Scientist: The target is a stress responsive protein from Mycetocola zhujimingii: MNVPRSGQGPGSPDARMPLEGLMSPGRSRQNCFMTQQNVLHMVLVRWNSPLEQDELDQLTRAVGVLPERIPGILSIGSGPSSSPEGMERGFEWALAITFASETARDEYLPHPDHEPVKDLIGKWAAEVLVYDLNV

The starting design is an 83-residue minibinder: SISSLSLAEIISGIRRLRELVRSGSAPDSVILRRFYILIKLLEKRIEESEDGSAENREARRALEELEASQKRYWDEIYDKLGI

A model of the two together, with the target as the first chain:
Amino acid sequence: MNVPRSGQGPGSPDARMPLEGLMSPGRSRQNCFMTQQNVLHMVLVRWNSPLEQDELDQLTRAVGVLPERIPGILSIGSGPSSSPEGMERGFEWALAITFASETARDEYLPHPDHEPVKDLIGKWAAEVLVYDLNV
Amino acid sequence: SISSLSLAEIISGIRRLRELVRSGSAPDSVILRRFYILIKLLEKRIEESEDGSAENREARRALEELEASQKRYWDEIYDKLGI
Repeated sequence: MNVPRSGQGPGSPDARMPLEGLMSPGRSRQNCFMTQQNVLHMVLVRWNSPLEQDELDQLTRAVGVLPERIPGILSIGSGPSSSPEGMERGFEWALAITFASETARDEYLPHPDHEPVKDLIGKWAAEVLVYDLNV
Repeated sequence: SISSLSLAEIISGIRRLRELVRSGSAPDSVILRRFYILIKLLEKRIEESEDGSAENREARRALEELEASQKRYWDEIYDKLGI
């Protein structure tokens, strides 16, 4: 009765397969991992005075056109807090953008089509908090 | 308090704000609030003055200059903060 040796030598065919597995597919979907990460860009704003509805609508429209005018925006949202926790610390409005890369975020910041949003914030903001994180 | 300031007092407030900005000693939120308040005061003076009057013309000129200053200040914050 042959106990299992099964003939598996240390250099079994699987040895080559594990090497491929270590260098490839499960992690190859992170092949952009070499240079690129998604960036969540968050801007929180406290206004000098509560915005009127038409001012909020103007901001919403200015934000809403950004994905079609500026490359590299994967998702975008803006508006008042919906948190039930009440811990906004006076910030009344937020803009959140997920960029495809740090390069896309860096090119967005000086982009001329971003300027309408920047200028509206500058007209009305008392305080602005910016927080970017790689996601 | 908005209706209590003369145009001369508003213009004096603008000069003090410019000095405060130049000094670099005040928090951004204080500066941004002062720009907002002074702009609102000038807008109210324009609304309340007769078109073409000396007060109306001076208030409009001051508003245009103050809005340009607000934008320059905001652009500087923008460059510094990377917004």

How does it sit on the target?

Colleague: Every structure here is modelled, and every verdict on binding is computed rather than measured. On binder helix 2, L32 rests against target A126, R33 hydrogen-bonds to the backbone of target N48, and Y36 lies against target N48 and S49.

On helix 3, Q70 hydrogen-bonds to the backbone of target K123, while salt bridges join K71 to target E115 and D119, and D75 to target K118. Binder W74 nestles among target K118, I121, G122 and V128, and Y78 meets target L109, H114 and K118. The binder's terminal I83 touches target V128.

Scientist: What does R15E/S29T do, in binder helices 1 and 2?

Colleague: Predicted affinity is higher, and this design becomes the parent sequence. Position 15 has no lasting target contact with either residue. S29 only grazes target R46 and A126, whereas threonine, with its extra methyl, settles against target E127. That may explain the gain, though the substitutions are not separated. Binder Y78 meanwhile loses its packing against target L109.

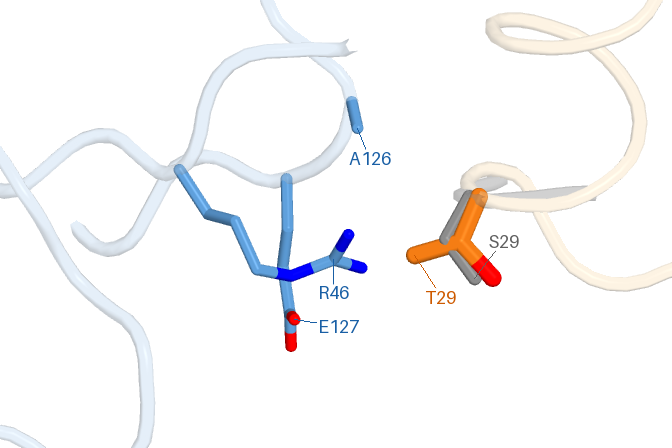
S29T is shown with the old side chain gray, the new one orange, and target R46, A126 and E127 blue. Here and below, any dashes link polar atoms that lie close in one sampled model; only those that persist from model to model count as bonds in the text.

Scientist: And W74M/I83M, in helix 3 and the tail?

Colleague: The pair is predicted to destabilize the complex greatly. Parent I83 merely brushes target L109, but W74 provides broad packing and a hydrogen bond to the backbone of target K118. Losing that ring is a plausible cause in this parent, although the variant has no reliable placement to inspect.

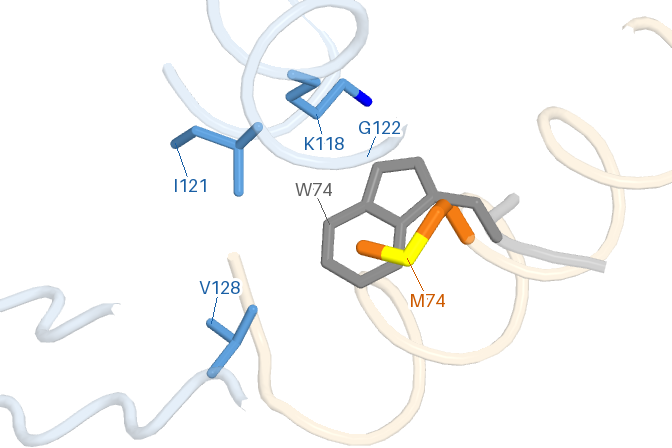
W74M is shown with target K118, I121, G122 and V128.

Scientist: What about L32K/Y78F, one on each contacting helix?

Colleague: Predicted affinity is far lower, and the binding geometry is uncertain. Lysine brings a charge where leucine meets the nonpolar target A126. Phenylalanine lacks the hydroxyl of Y78, which hydrogen-bonds to target H114. Either change could be costly.

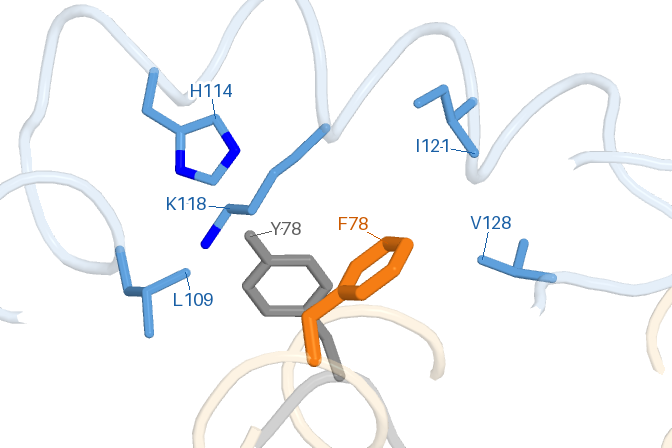
Y78F is shown with target L109, H114, K118, I121 and V128.

Scientist: How does E64A/I83M fare?

Colleague: Predicted affinity is essentially unchanged, so the parent sequence stays. Position 64, on helix 3, does not engage the target either way. M83 gives up isoleucine's faint touch on target L109, apparently at little cost.

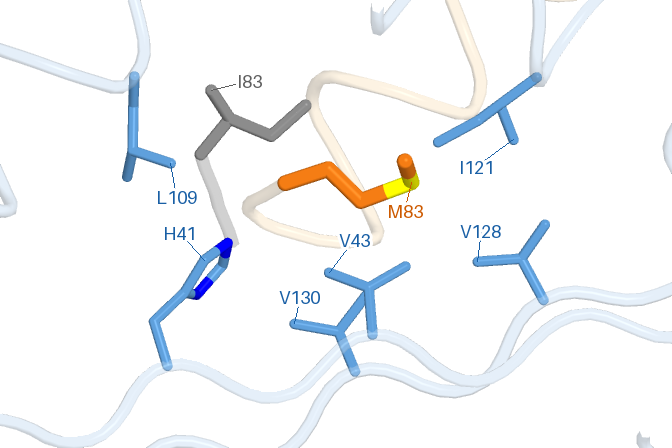
I83M is shown with target H41, V43, L109, I121, V128 and V130, with the old binder laid onto the new pose.

Scientist: And R33N alone, on helix 2?

Colleague: It is predicted neither to stabilize nor to destabilize the complex appreciably, and is not kept. Arginine hydrogen-bonds to the backbone of target N48, and the shorter, neutral asparagine also bonds to that residue, suggesting an even trade.

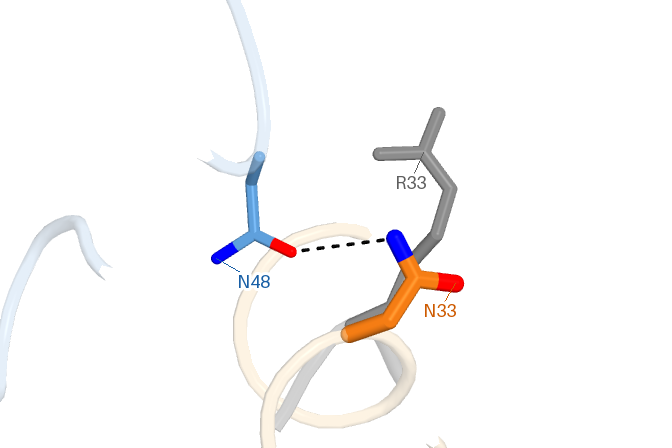
R33N is shown beside target N48.

Scientist: What happens with R33N/S49T/E55A/W74M?

Colleague: Predicted affinity falls sharply, with no dependable pose. The binder's own loop residue S49 and helix 3 residue E55 have no steady target partners in the parent, and R33N alone is neutral. Suspicion again falls on losing tryptophan's packing, though this design does not isolate it.

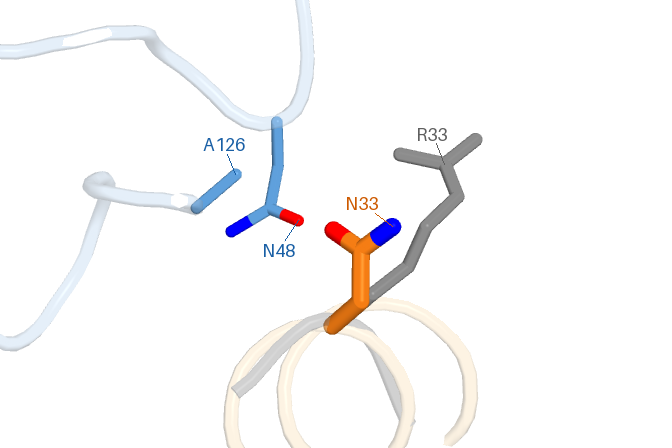
R33N is shown with target N48 and A126, with the variant laid onto the earlier design's pose.

Scientist: What of G82V/I83F, at the binder's tip?

Colleague: Strong destabilization is predicted, and the binder cannot be placed with confidence. Both original residues only skim target L109, so lost contacts explain little. Valine restricts a backbone that glycine leaves flexible, and both substitutions add bulk that the tail may struggle to accommodate.

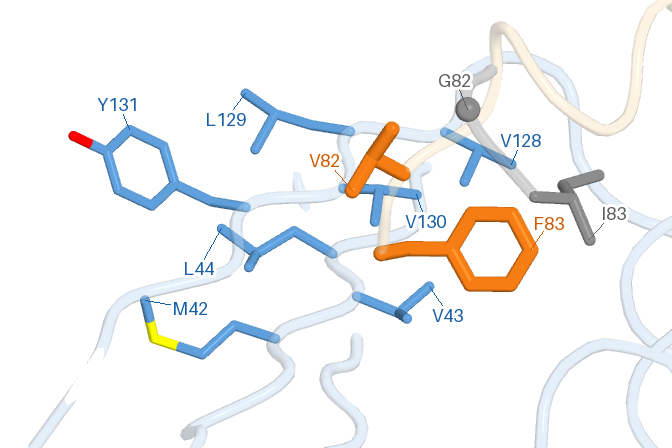
G82V/I83F is shown with target M42, V43, L44, V128, L129, V130 and Y131, with the variant laid onto the earlier design's pose.

Scientist: And W74M/Y78L, a turn apart on helix 3?

Colleague: This design has much lower predicted affinity and no trustworthy pose. It removes both rings lying against target K118, along with their hydrogen bonds to that residue's backbone and to target H114. In this parent, the smaller side chains apparently cannot compensate.

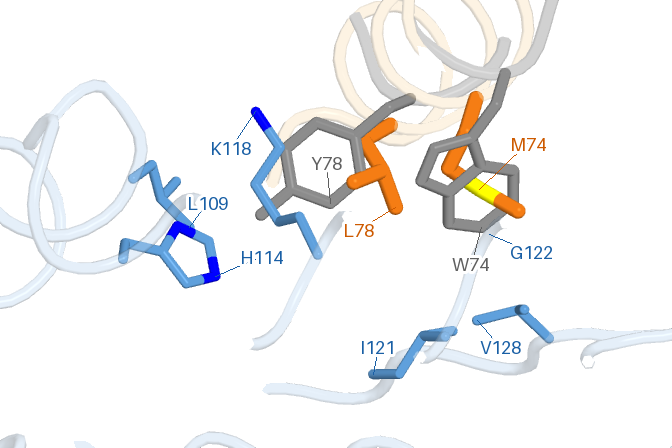
W74M/Y78L is shown with target L109, H114, K118, I121, G122 and V128.

Scientist: How about Y36L/Y78F?

Colleague: The complex is predicted to be far less stable, and its arrangement is unresolved. Binder position 36 loses the ring that covers target N48 and S49, while position 78 loses its ability to hydrogen-bond to target H114. Their shares of the loss cannot be separated.

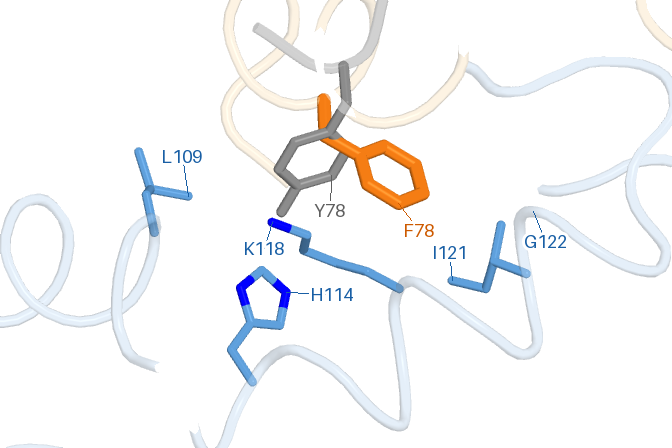
Y78F is shown with target L109, H114, K118, I121 and G122.

Scientist: What does Y78L do by itself?

Colleague: It lowers predicted affinity. Tyrosine lies against target H114 and K118 and hydrogen-bonds to the histidine. Leucine's placement is uncertain, but it is shorter and has no polar group, so it probably cannot replace those interactions here.

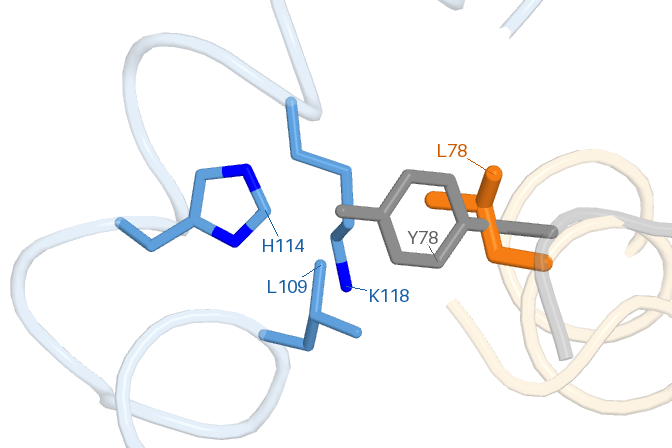
Y78L is shown with target L109, H114 and K118.

Scientist: And L32A/Y36F/Q70W/K71R, across helices 2 and 3?

Colleague: Predicted affinity drops steeply, leaving no convincing pose. The design trims the side chain against target A126 and removes a hydroxyl near target N48 and S49. It also puts a bulky ring where glutamine bonds to the backbone of target K123, and reshapes the charged group pairing with target E115 and D119. No single substitution can be blamed.

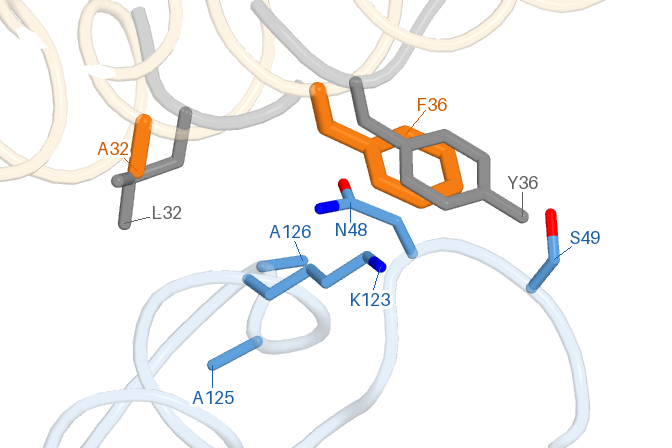
L32A/Y36F is shown with target N48, S49, K123, A125 and A126.

Scientist: What comes of R33N/L81A?

Colleague: It is predicted to stabilize the complex and becomes the parent sequence. N33 hydrogen-bonds to target N48 in arginine's place. Since R33N alone is neutral, L81A on helix 3 seems to matter, by itself or together with N33. Neither residue at 81 holds a target contact, so the contacts do not explain the gain.

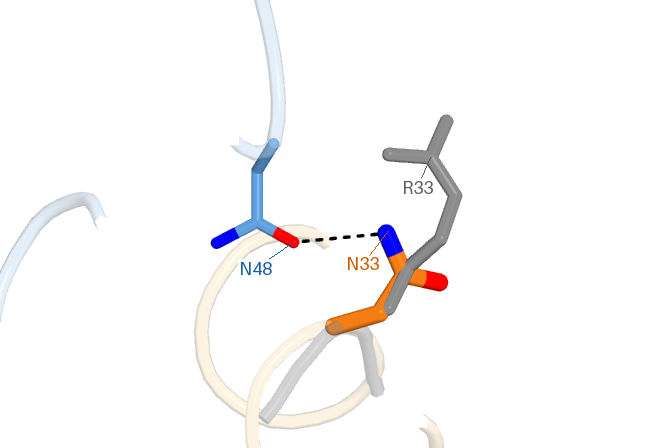
R33N is shown beside target N48.

Scientist: How does E55A/Y78L do on that parent?

Colleague: Predicted affinity is lower. Binder position 55 stays out of contact. Y78 in this parent hydrogen-bonds to target H114 and the backbone of target L109, besides resting against target H114 and K118. Leucine retains only the K118 contact, which probably accounts for the decline.

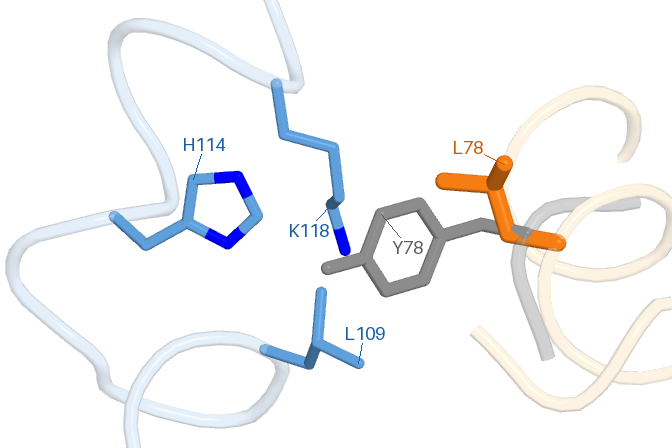
Y78L is shown with target L109, H114 and K118.

Scientist: And L32M/R34L/D51P/I83M?

Colleague: Predicted affinity rises, and all four are carried forward. The longer M32 keeps leucine's contact with target A126 and also reaches target A125. M83 lies against target V130, as I83 does in this parent. Positions 34, in helix 2, and 51, in a loop, make no steady target contact before or after. Wider nonpolar packing or a loop stiffened by proline might help, but neither is isolated.

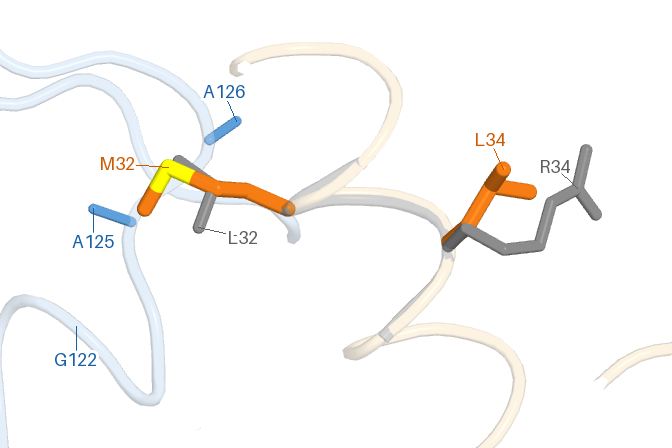
L32M/R34L is shown with target G122, A125 and A126.

Scientist: What does W74M/Y78L do on this parent sequence?

Colleague: Here it is predicted to stabilize the complex, giving a new parent. M74 keeps only tryptophan's contact with target G122. L78 gives up tyrosine's hydrogen bonds but lies against target K118, I121 and V128, taking over nonpolar surface that W74 had covered.

Binder M83 gains contact with target V43 and a hydrogen bond from its own backbone to target H114. The salt bridge to target K118 passes from binder D75 to D79, and T29 leaves target E127. The same pair is strongly unfavorable in the earlier parent, so the intervening substitutions presumably permit this repacking, though which ones is unclear.

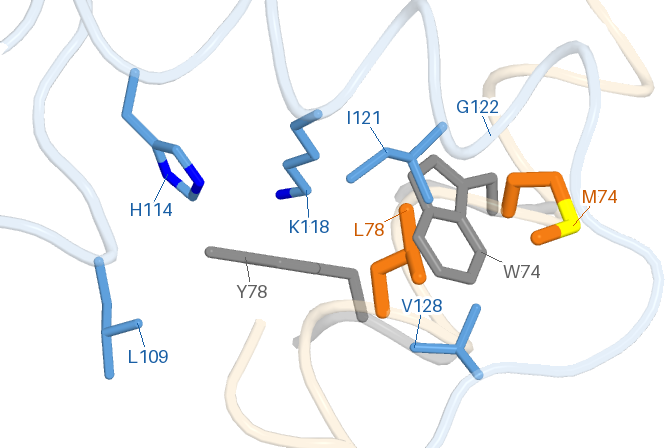
W74M/Y78L is shown with target L109, H114, K118, I121, G122 and V128.

Scientist: What about M32A, on helix 2?

Colleague: Predicted affinity is higher, and the substitution is kept. Alanine still touches target A126, while binder T29 regains target E127 and M83 adds packing against target H114. The smaller side chain may let the binder seat more snugly.

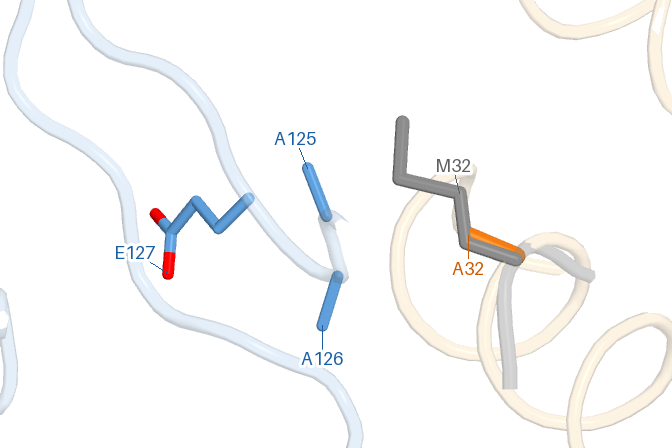
M32A is shown with target A125, A126 and E127.

Scientist: And N33K/Y36H/L78F/M83F?

Colleague: That combination is predicted to destabilize the complex severely. K33 bonds to the backbone of target N48, the residue N33 also engages, and H36 stays against target N48 while hydrogen-bonding to target S49. F78 adds target G122 to leucine's contacts. F83 keeps target V43, K118 and I121 and gains V130, but loses methionine's packing and backbone hydrogen bond with target H114. That loss, or crowding by two rigid rings, may contribute, but the substitutions are not separated.

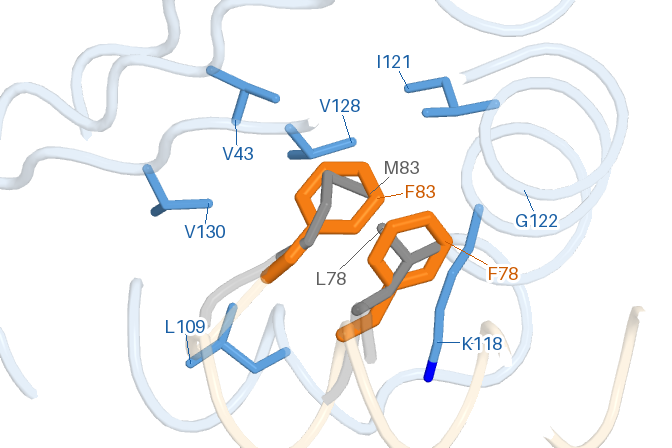
L78F/M83F is shown with target V43, L109, K118, I121, G122, V128 and V130.

Scientist: Which design is best overall?

Colleague: The one carrying R15E/S29T/L32A/R33N/R34L/D51P/W74M/Y78L/L81A/I83M, with a confidently modelled interface and far higher predicted affinity than the start: SISSLSLAEIISGIERLRELVRSGSAPDTVIANLFYILIKLLEKRIEESEPGSAENREARRALEELEASQKRYMDEILDKAGM

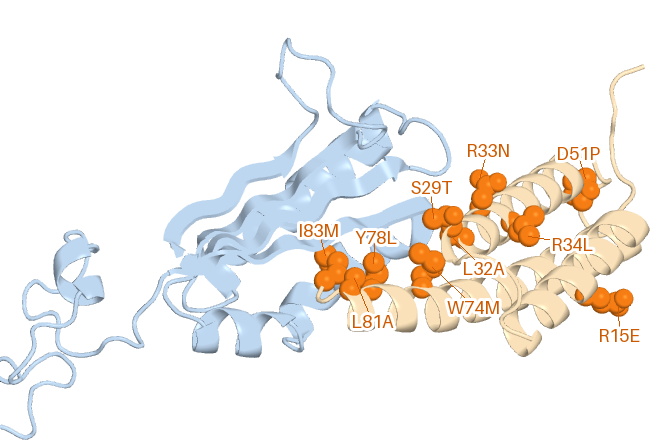
The whole final complex is shown with the target pale blue, the binder pale orange, and side chains that differ from the start as orange spheres.

Scientist: So what does this target want from a binder?

Colleague: On helix 2, the predictions favor threonine at 29 against target E127 and a small nonpolar residue at 32 against target A126. They retain a hydrogen-bonding side chain at 33 for target N48 and tyrosine at 36 over target N48 and S49. On helix 3, the best design uses Q70 for the backbone of target K123, a positive charge at 71 for target E115 and D119, and a negative one at 79 for target K118.

For the target patch around V43, K118, I121, G122 and V128, the predictions favor nonaromatic, hydrophobic M74, L78 and M83 together. That preference depends on context, as earlier parents do better with W74 and Y78. The predictions argue against Y78L while W74 remains, and against the combinations containing lysine at 32 or phenylalanine at 78 or 83, although those three are never tried alone.